Designing a minibinder for a bacterial CHC2-type zinc finger protein

The starting design is an 87-residue minibinder that rests two helices against the strands and loops of its target, a bacterial zinc finger CHC2-type domain-containing protein. All structures and binding effects described here are computed predictions, not measurements.

Target sequence: MRYFSDDLLRRLRNQIAFIGLFNRLAWPHKRRGDQLAFLCPRCGETHSAINPRTNLARCFHCQTNFNPIDFTMSARECDFVEAVHYLAPMLPGEENLTPLE

Starting binder sequence: MLLLYLKYLSEEQVEWFFYYILLIAYEYESEEAEKAITKEEFEELMKTKSKEEVFEEMLRRVEKLPKEIAEAILKQAEIMIKEALNQ

Predicted starting complex, target first:
């Protein structure tokens, strides 16, 4: 059974900027002043924002909050393990991280 | 009575409400809504007041905005309060 360290998961949630994730996914997004709006992967609406303190994305139409792992799972239609593998190369300065086995 | 429900709001829900005010200000191209509470003011309030007090202050400022804009923002406040009560 594979699992990931708590430290890896914390870093994936907190150190992956949504702008970088949107660019890698080629995901529809737009700057609105200081805010970054995006196409919600759950409901398809654009009433959305990013909270930089918590590194969460929210759709105000369906009231869903996404961390980068949640967003990746929804946007790529993949499971948790696949999302972690997708995201790990994006971590700052540690592109060679490997999950625990 | 209002204070009874506000205690269930998380700090993050208060922050989301602030970001929603900015989103609506942008959509309506309303400088008045944009300036109802600035980011600097919001950050200072969050440092010096309880999350309930900050939410109440934002509600007071939103209620002074033009009716259409205020109604759009206050609808989200109701949703957030209902969300908090169901947690």
């Amino acid at each position: 059974m594979r699992y990931f360290s708590d430290d890896l998961l914390r870093r994936l949630r907190n150190q992956i900027a949504f702008i970088g994730l949107f660019n890698r996914l080629a995901w529809p997004h737009k700057r609105r002043g200081d805010q970054l709006a995006f196409l919600c992967p759950r409901c398809g609406e654009t009433h959305s924002a990013i909270n930089p303190r918590t590194n969460l994305a929210r759709c105000f139409h369906c009231q869903t909050n996404f961390n980068p792992i949640d967003f990746t799972m929804s946007a790529r239609e993949c499971d948790f393990v696949e999302a972690v593998h997708y995201l790990a190369p994006m971590l700052p300065g540690e592109e060679n991280l490997t999950p625990l086995e | 009575m209002l204070l009874l429900y506000l205690k269930y709001l998380s700090e993050e829900q208060v922050e989301w409400f602030f970001y929603y005010i900015l989103l609506i200000a942008y959509e309506y191209e309303s400088e008045e809504a944009e300036k109802a509470i600035t980011k600097e003011e919001f950050e200072e309030l969050m440092k010096t007041k309880s999350k309930e007090e900050v939410f109440e202050e934002m509600l007071r400022r939103v209620e002074k905005l033009p009716k259409e804009i205020a109604e759009a923002i206050l609808k989200q406040a109701e949703i957030m309060i209902k969300e908090a009560l169901n947690q």

Helix 1 supplies most of the interface. Its Trp16 lies across a broad patch of the target, with Glu12 and Glu15 to one side and Tyr19, Tyr20, Leu23, Tyr26 and Glu27 to the other. Helix 5 adds Gln76, Ile79, Met80 and Glu83, facing target Arg58, Phe60 and Gln63. Each mutant is made from, and compared with, the best design so far, called the incumbent.

1. What happens when helix 1 takes Glu12→Lys and Tyr19→Arg together? The modelled interaction gets far weaker. In the incumbent, Glu12 hydrogen-bonds to target Thr54 and Tyr19 leans on target Asn51. The mutant cannot be placed reliably, so its contacts are unknown. Two new positive charges near target Arg53 may be unfavorable, but neither mutation can be singled out.

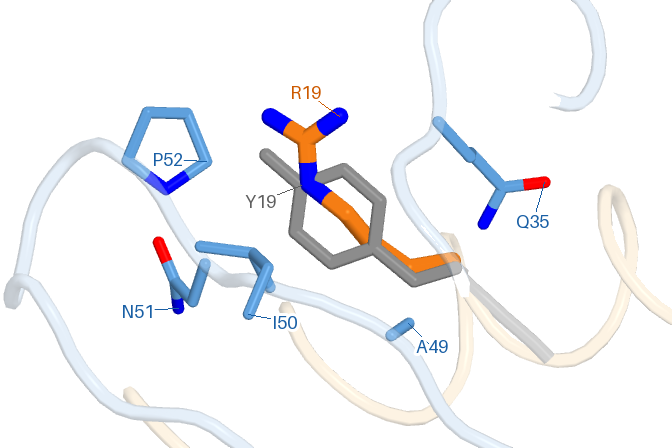
Tyr19→Arg overlaid on the incumbent's pose near target Gln35 and Asn51, with the old side chain gray, the new one orange and target residues blue. Here and below, any dashes link polar atoms that lie close in one sampled model; a bond that most other predictions lack is treated as absent in the text.

2. How does the binder fare with Leu22→Ser and Glu27→Ser? It is expected to be a much weaker binder. Glu27 sits against target His47 and hydrogen-bonds to it, whereas the short serine only grazes it. Position 22 loses its faint contact with target Gln35, and binder Gln76 comes off target Phe60. Losing the hold on His47 is a plausible cause, though the two mutations are not tested separately.

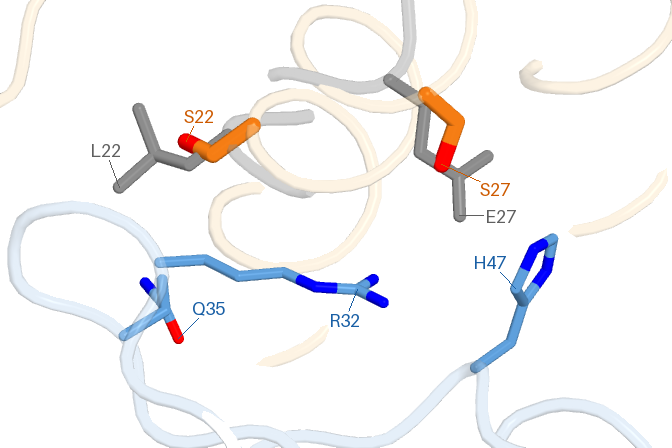
Leu22→Ser and Glu27→Ser, with target Arg32, Gln35 and His47.

3. What does Gln76→Thr do in helix 5? It weakens the modelled interaction. Glutamine lies against target Phe60 and hydrogen-bonds to target Gln63, while threonine makes no lasting contact. The shorter, branched side chain probably cannot span the gap.

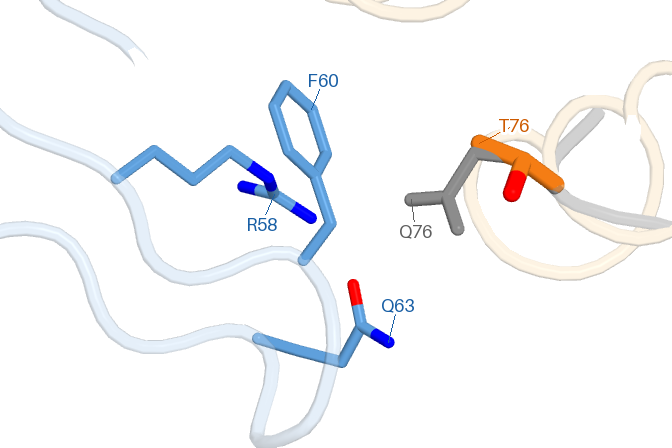
Gln76→Thr beside target Arg58, Phe60 and Gln63.

4. What about Glu12→His on its own? This mutant is expected to be a far weaker binder. Glutamate's hydrogen bond to target Thr54 disappears, and histidine merely brushes that residue and neighboring Arg53. Binder Glu15 also stops packing against Arg53. The ring seems a poor fit for a loop that a flexible polar side chain can reach.

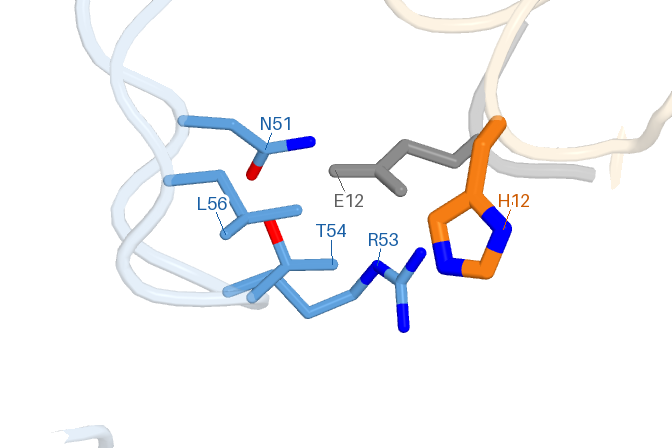
Glu12→His with target Asn51, Arg53, Thr54 and Leu56.

5. How does the aromatic swap Trp16→Phe turn out? The modelled interaction becomes much weaker. Tryptophan touches target Ala49, Ile50, Asn51, Leu56, Ala57, Arg58 and Phe60, and with phenylalanine no dependable binding arrangement emerges. A single ring is probably too small to cover the surface that tryptophan's fused rings span.

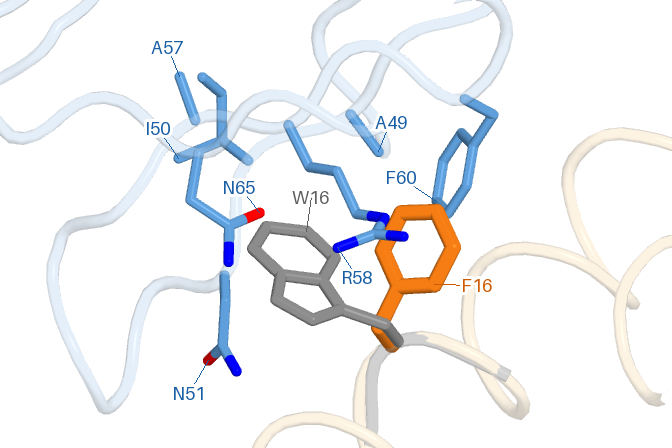
Trp16→Phe overlaid on the incumbent's pose, among target residues including Ala49, Asn51, Arg58 and Phe60.

6. What follows from pairing Leu23→Arg with Glu83→Leu? A far weaker binder is expected. Leu23 nestles against target His47 and Phe60, and Glu83 forms a salt bridge with target Arg58. Where the mutant sits is uncertain. It puts a charge at a packing position and removes one from an ion pair, and either change could be costly.

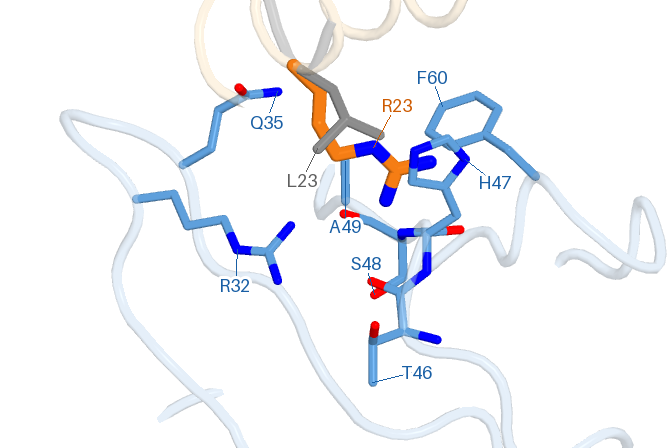
Leu23→Arg overlaid on the incumbent's pose near target Arg32, Gln35, His47 and Phe60.

7. Where does Tyr26→Lys lead? The modelled interaction gets much weaker. Tyrosine rests against target Arg32, but the mutant docks differently, with its lysine hydrogen-bonding to the backbone of target Arg24 and touching target Ala26. An aromatic ring is likely a better neighbor for Arg32 than another positive charge.

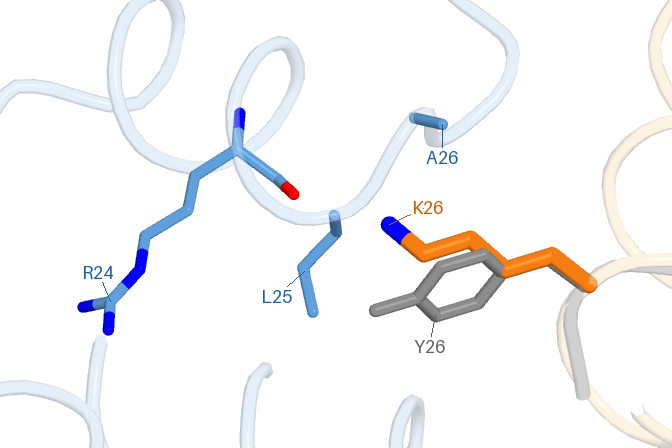
Tyr26→Lys with the old binder overlaid on the new pose, beside target Arg24, Leu25 and Ala26.

8. What is the effect of Tyr19→Ile? The mutant is expected to be a stronger binder and becomes the incumbent. Isoleucine keeps tyrosine's contact with target Asn51 and adds target Gln35. Elsewhere, binder Tyr26 gains contact with target Gly33, while binder Gln76 loses its packing against target Phe60. A compact hydrophobic side chain may let helix 1 settle more snugly.

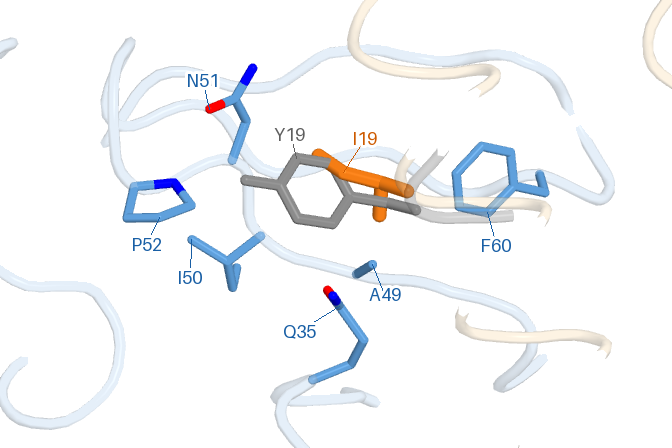
Tyr19→Ile among target residues including Gln35, Ala49 and Asn51.

9. And Tyr20→Leu, one position along? Here the modelled interaction gets far weaker. Tyrosine contacts both His47 and Phe60 of the target, and leucine keeps only Phe60. Binder Trp16 loses target Ala57, and helix 5 trades its hydrogen bond to target Gln63 and salt bridge to target Arg58 for simple packing contacts. The tyrosine may therefore help seat both helices.

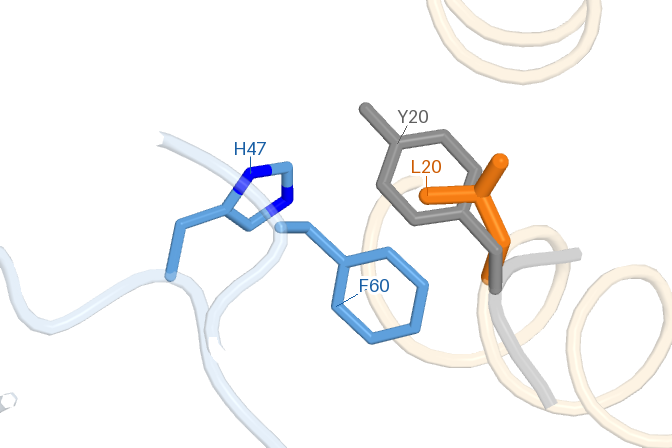
Tyr20→Leu with target His47 and Phe60.

10. How does Leu22→Arg fare? The modelled interaction gets stronger, and the mutation joins Ile19 in the incumbent. Leucine only skims target Gln35, whereas arginine forms a salt bridge with Asp34 in a target loop. A long, positively charged side chain plausibly suits this acidic neighborhood better than a hydrophobic one.

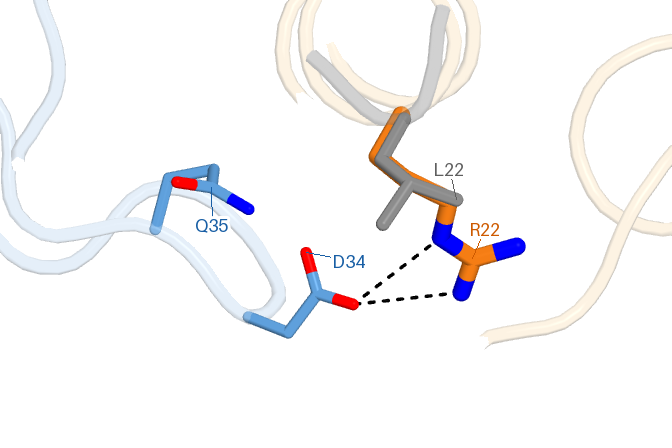
Leu22→Arg beside target Asp34 and Gln35.

11. What comes of Glu12→Gln? Predicted binding is about the same, so the incumbent stays. Glutamine preserves both the packing and the hydrogen bond with target Thr54. Set beside the histidine mutant, this suggests that shape and hydrogen bonding matter more here than negative charge.

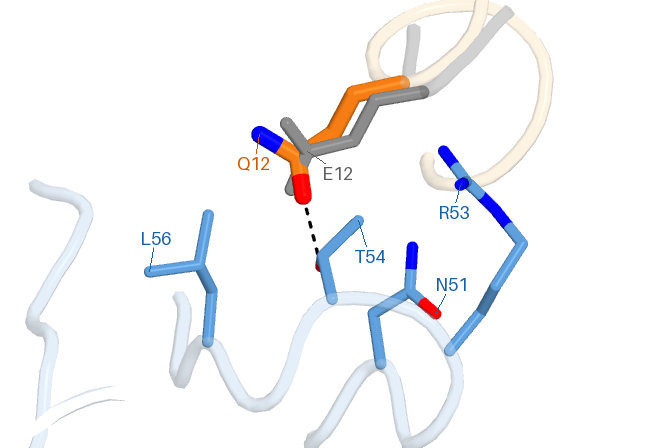
Glu12→Gln with target Asn51, Arg53, Thr54 and Leu56.

12. How does the design respond to Tyr20→Met? It is expected to be a weaker binder. Like leucine, methionine holds on to target Phe60 but misses target His47, and binder Gln76 again loses its hydrogen bond to target Gln63. Hydrophobicity alone apparently cannot replace tyrosine's broad ring.

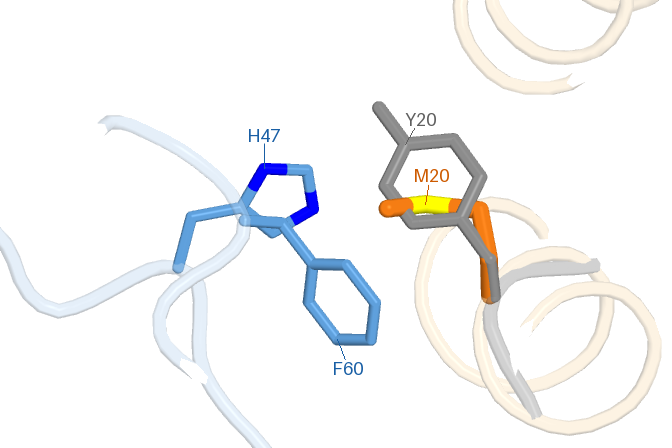
Tyr20→Met beside target His47 and Phe60.

13. What do Met80→Ile and Leu85→Met do together in helix 5? They strengthen the modelled interaction, and both pass into the incumbent. Met80 has by now lost its steady contact with target Phe60, and isoleucine just grazes target Arg58. Position 85 has no lasting contact before or after. Over in helix 1, Glu11 gains packing and a salt bridge with target Arg53. The mutated residues' own contacts do not explain the gain, and neither can take sole credit.

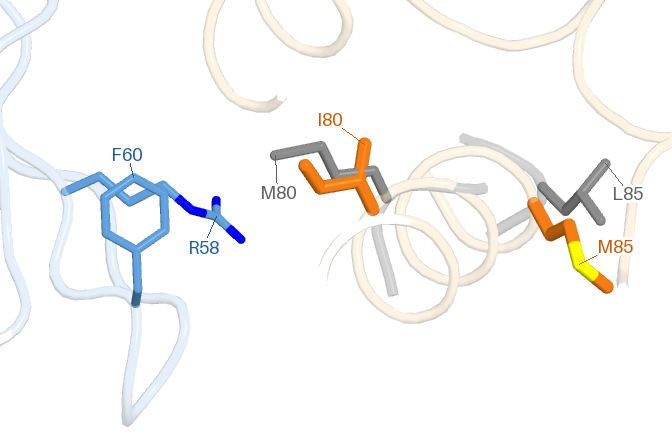
Met80→Ile and Leu85→Met, with target Arg58 and Phe60.

14. What happens with Arg22→Lys? The modelled interaction is essentially unchanged, and arginine is kept. Lysine gives up the salt bridge to target Asp34 and only lightly touches target Gln35. That particular bridge thus seems dispensable, and a positive charge nearby may be enough.

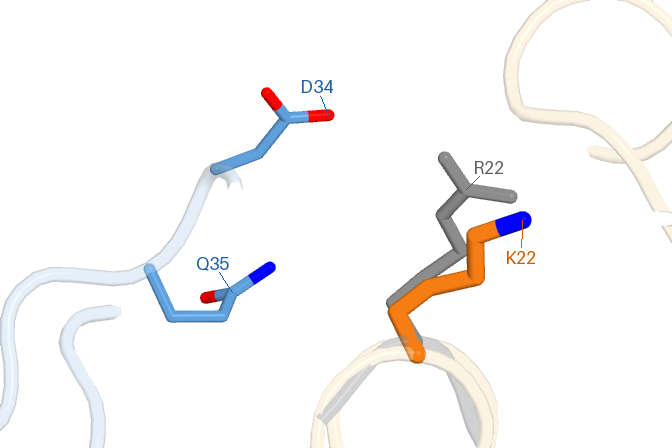
Arg22→Lys near target Asp34 and Gln35.

15. How does Glu11→Gln compare? It is expected to bind about as well as the incumbent, which keeps Glu11. Glutamine still lies against target Arg53 but cannot form the salt bridge. That ion pair is therefore unlikely to account for the gain in mutant 13.

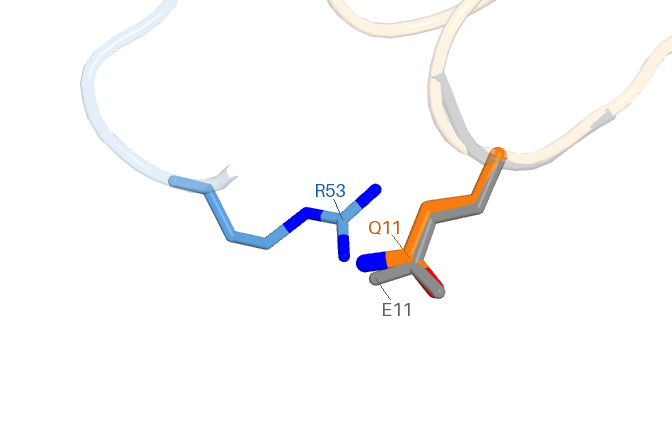
Glu11→Gln beside target Arg53.

16. What results from combining Glu11→Arg and Leu23→Lys? The mutant is expected to be a far weaker binder and is not kept. In the incumbent, Glu11 pairs with target Arg53, and Leu23 is tucked among target Arg32, Gln35, His47 and Phe60. The mutant has no trustworthy placement. Repulsion from Arg53 or burial of the lysine's charge could be responsible, but the pairing leaves this open.

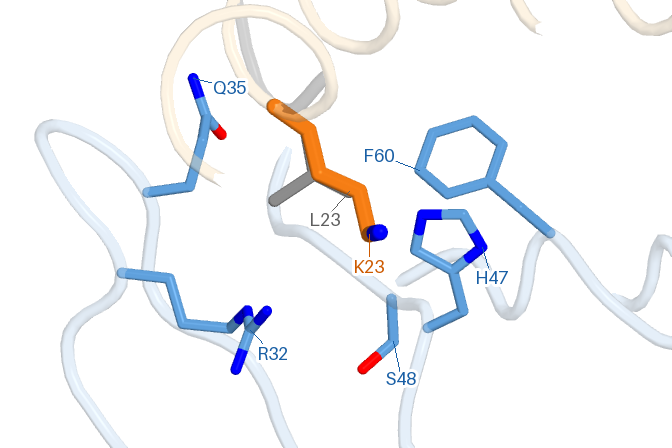
Leu23→Lys overlaid on the incumbent's pose near target Arg32, Gln35, His47 and Phe60.

The best design overall is mutant 13, which carries Tyr19→Ile, Leu22→Arg, Met80→Ile and Leu85→Met. It is expected to be a far stronger binder than the start, and its interface is predicted with confidence.

Final binder sequence: MLLLYLKYLSEEQVEWFFIYIRLIAYEYESEEAEKAITKEEFEELMKTKSKEEVFEEMLRRVEKLPKEIAEAILKQAEIIIKEAMNQ

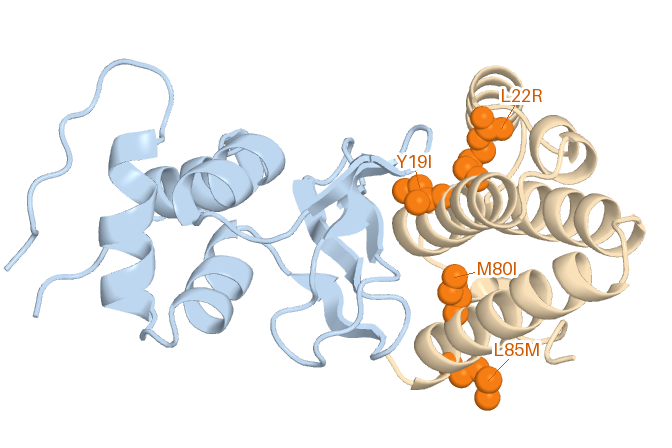
The final complex, with the target pale blue, the binder pale orange and the side chains that differ from the start as orange spheres.

Against this target, the predictions favor a helix with an aromatic and hydrophobic center. Trp16 covers the target patch formed by residues 49–51, 56–58 and Phe60, while Tyr20 spans target His47 and Phe60. Compact Ile19 and nonpolar Leu23 fill in alongside, and Tyr26 meets target Arg32.

Around that center, they favor polar side chains with reach: glutamate or glutamine at binder position 12 for target Thr54, arginine or lysine at 22 near target Asp34, and glutamine at 76 for target Gln63. Position 11 accepts glutamate or glutamine, and Ile80 and Met85 are favored as a pair. The best design also matches Glu15, Glu27 and Glu83 to target Arg53, Arg32 and Arg58, respectively, although no mutant isolates those bridges.

The predictions argue against smaller side chains at binder positions 16 and 76, nonaromatic ones at 20, histidine at 12 and lysine at 26. Positive charge at 23 also looks risky, though that evidence comes only from double mutants.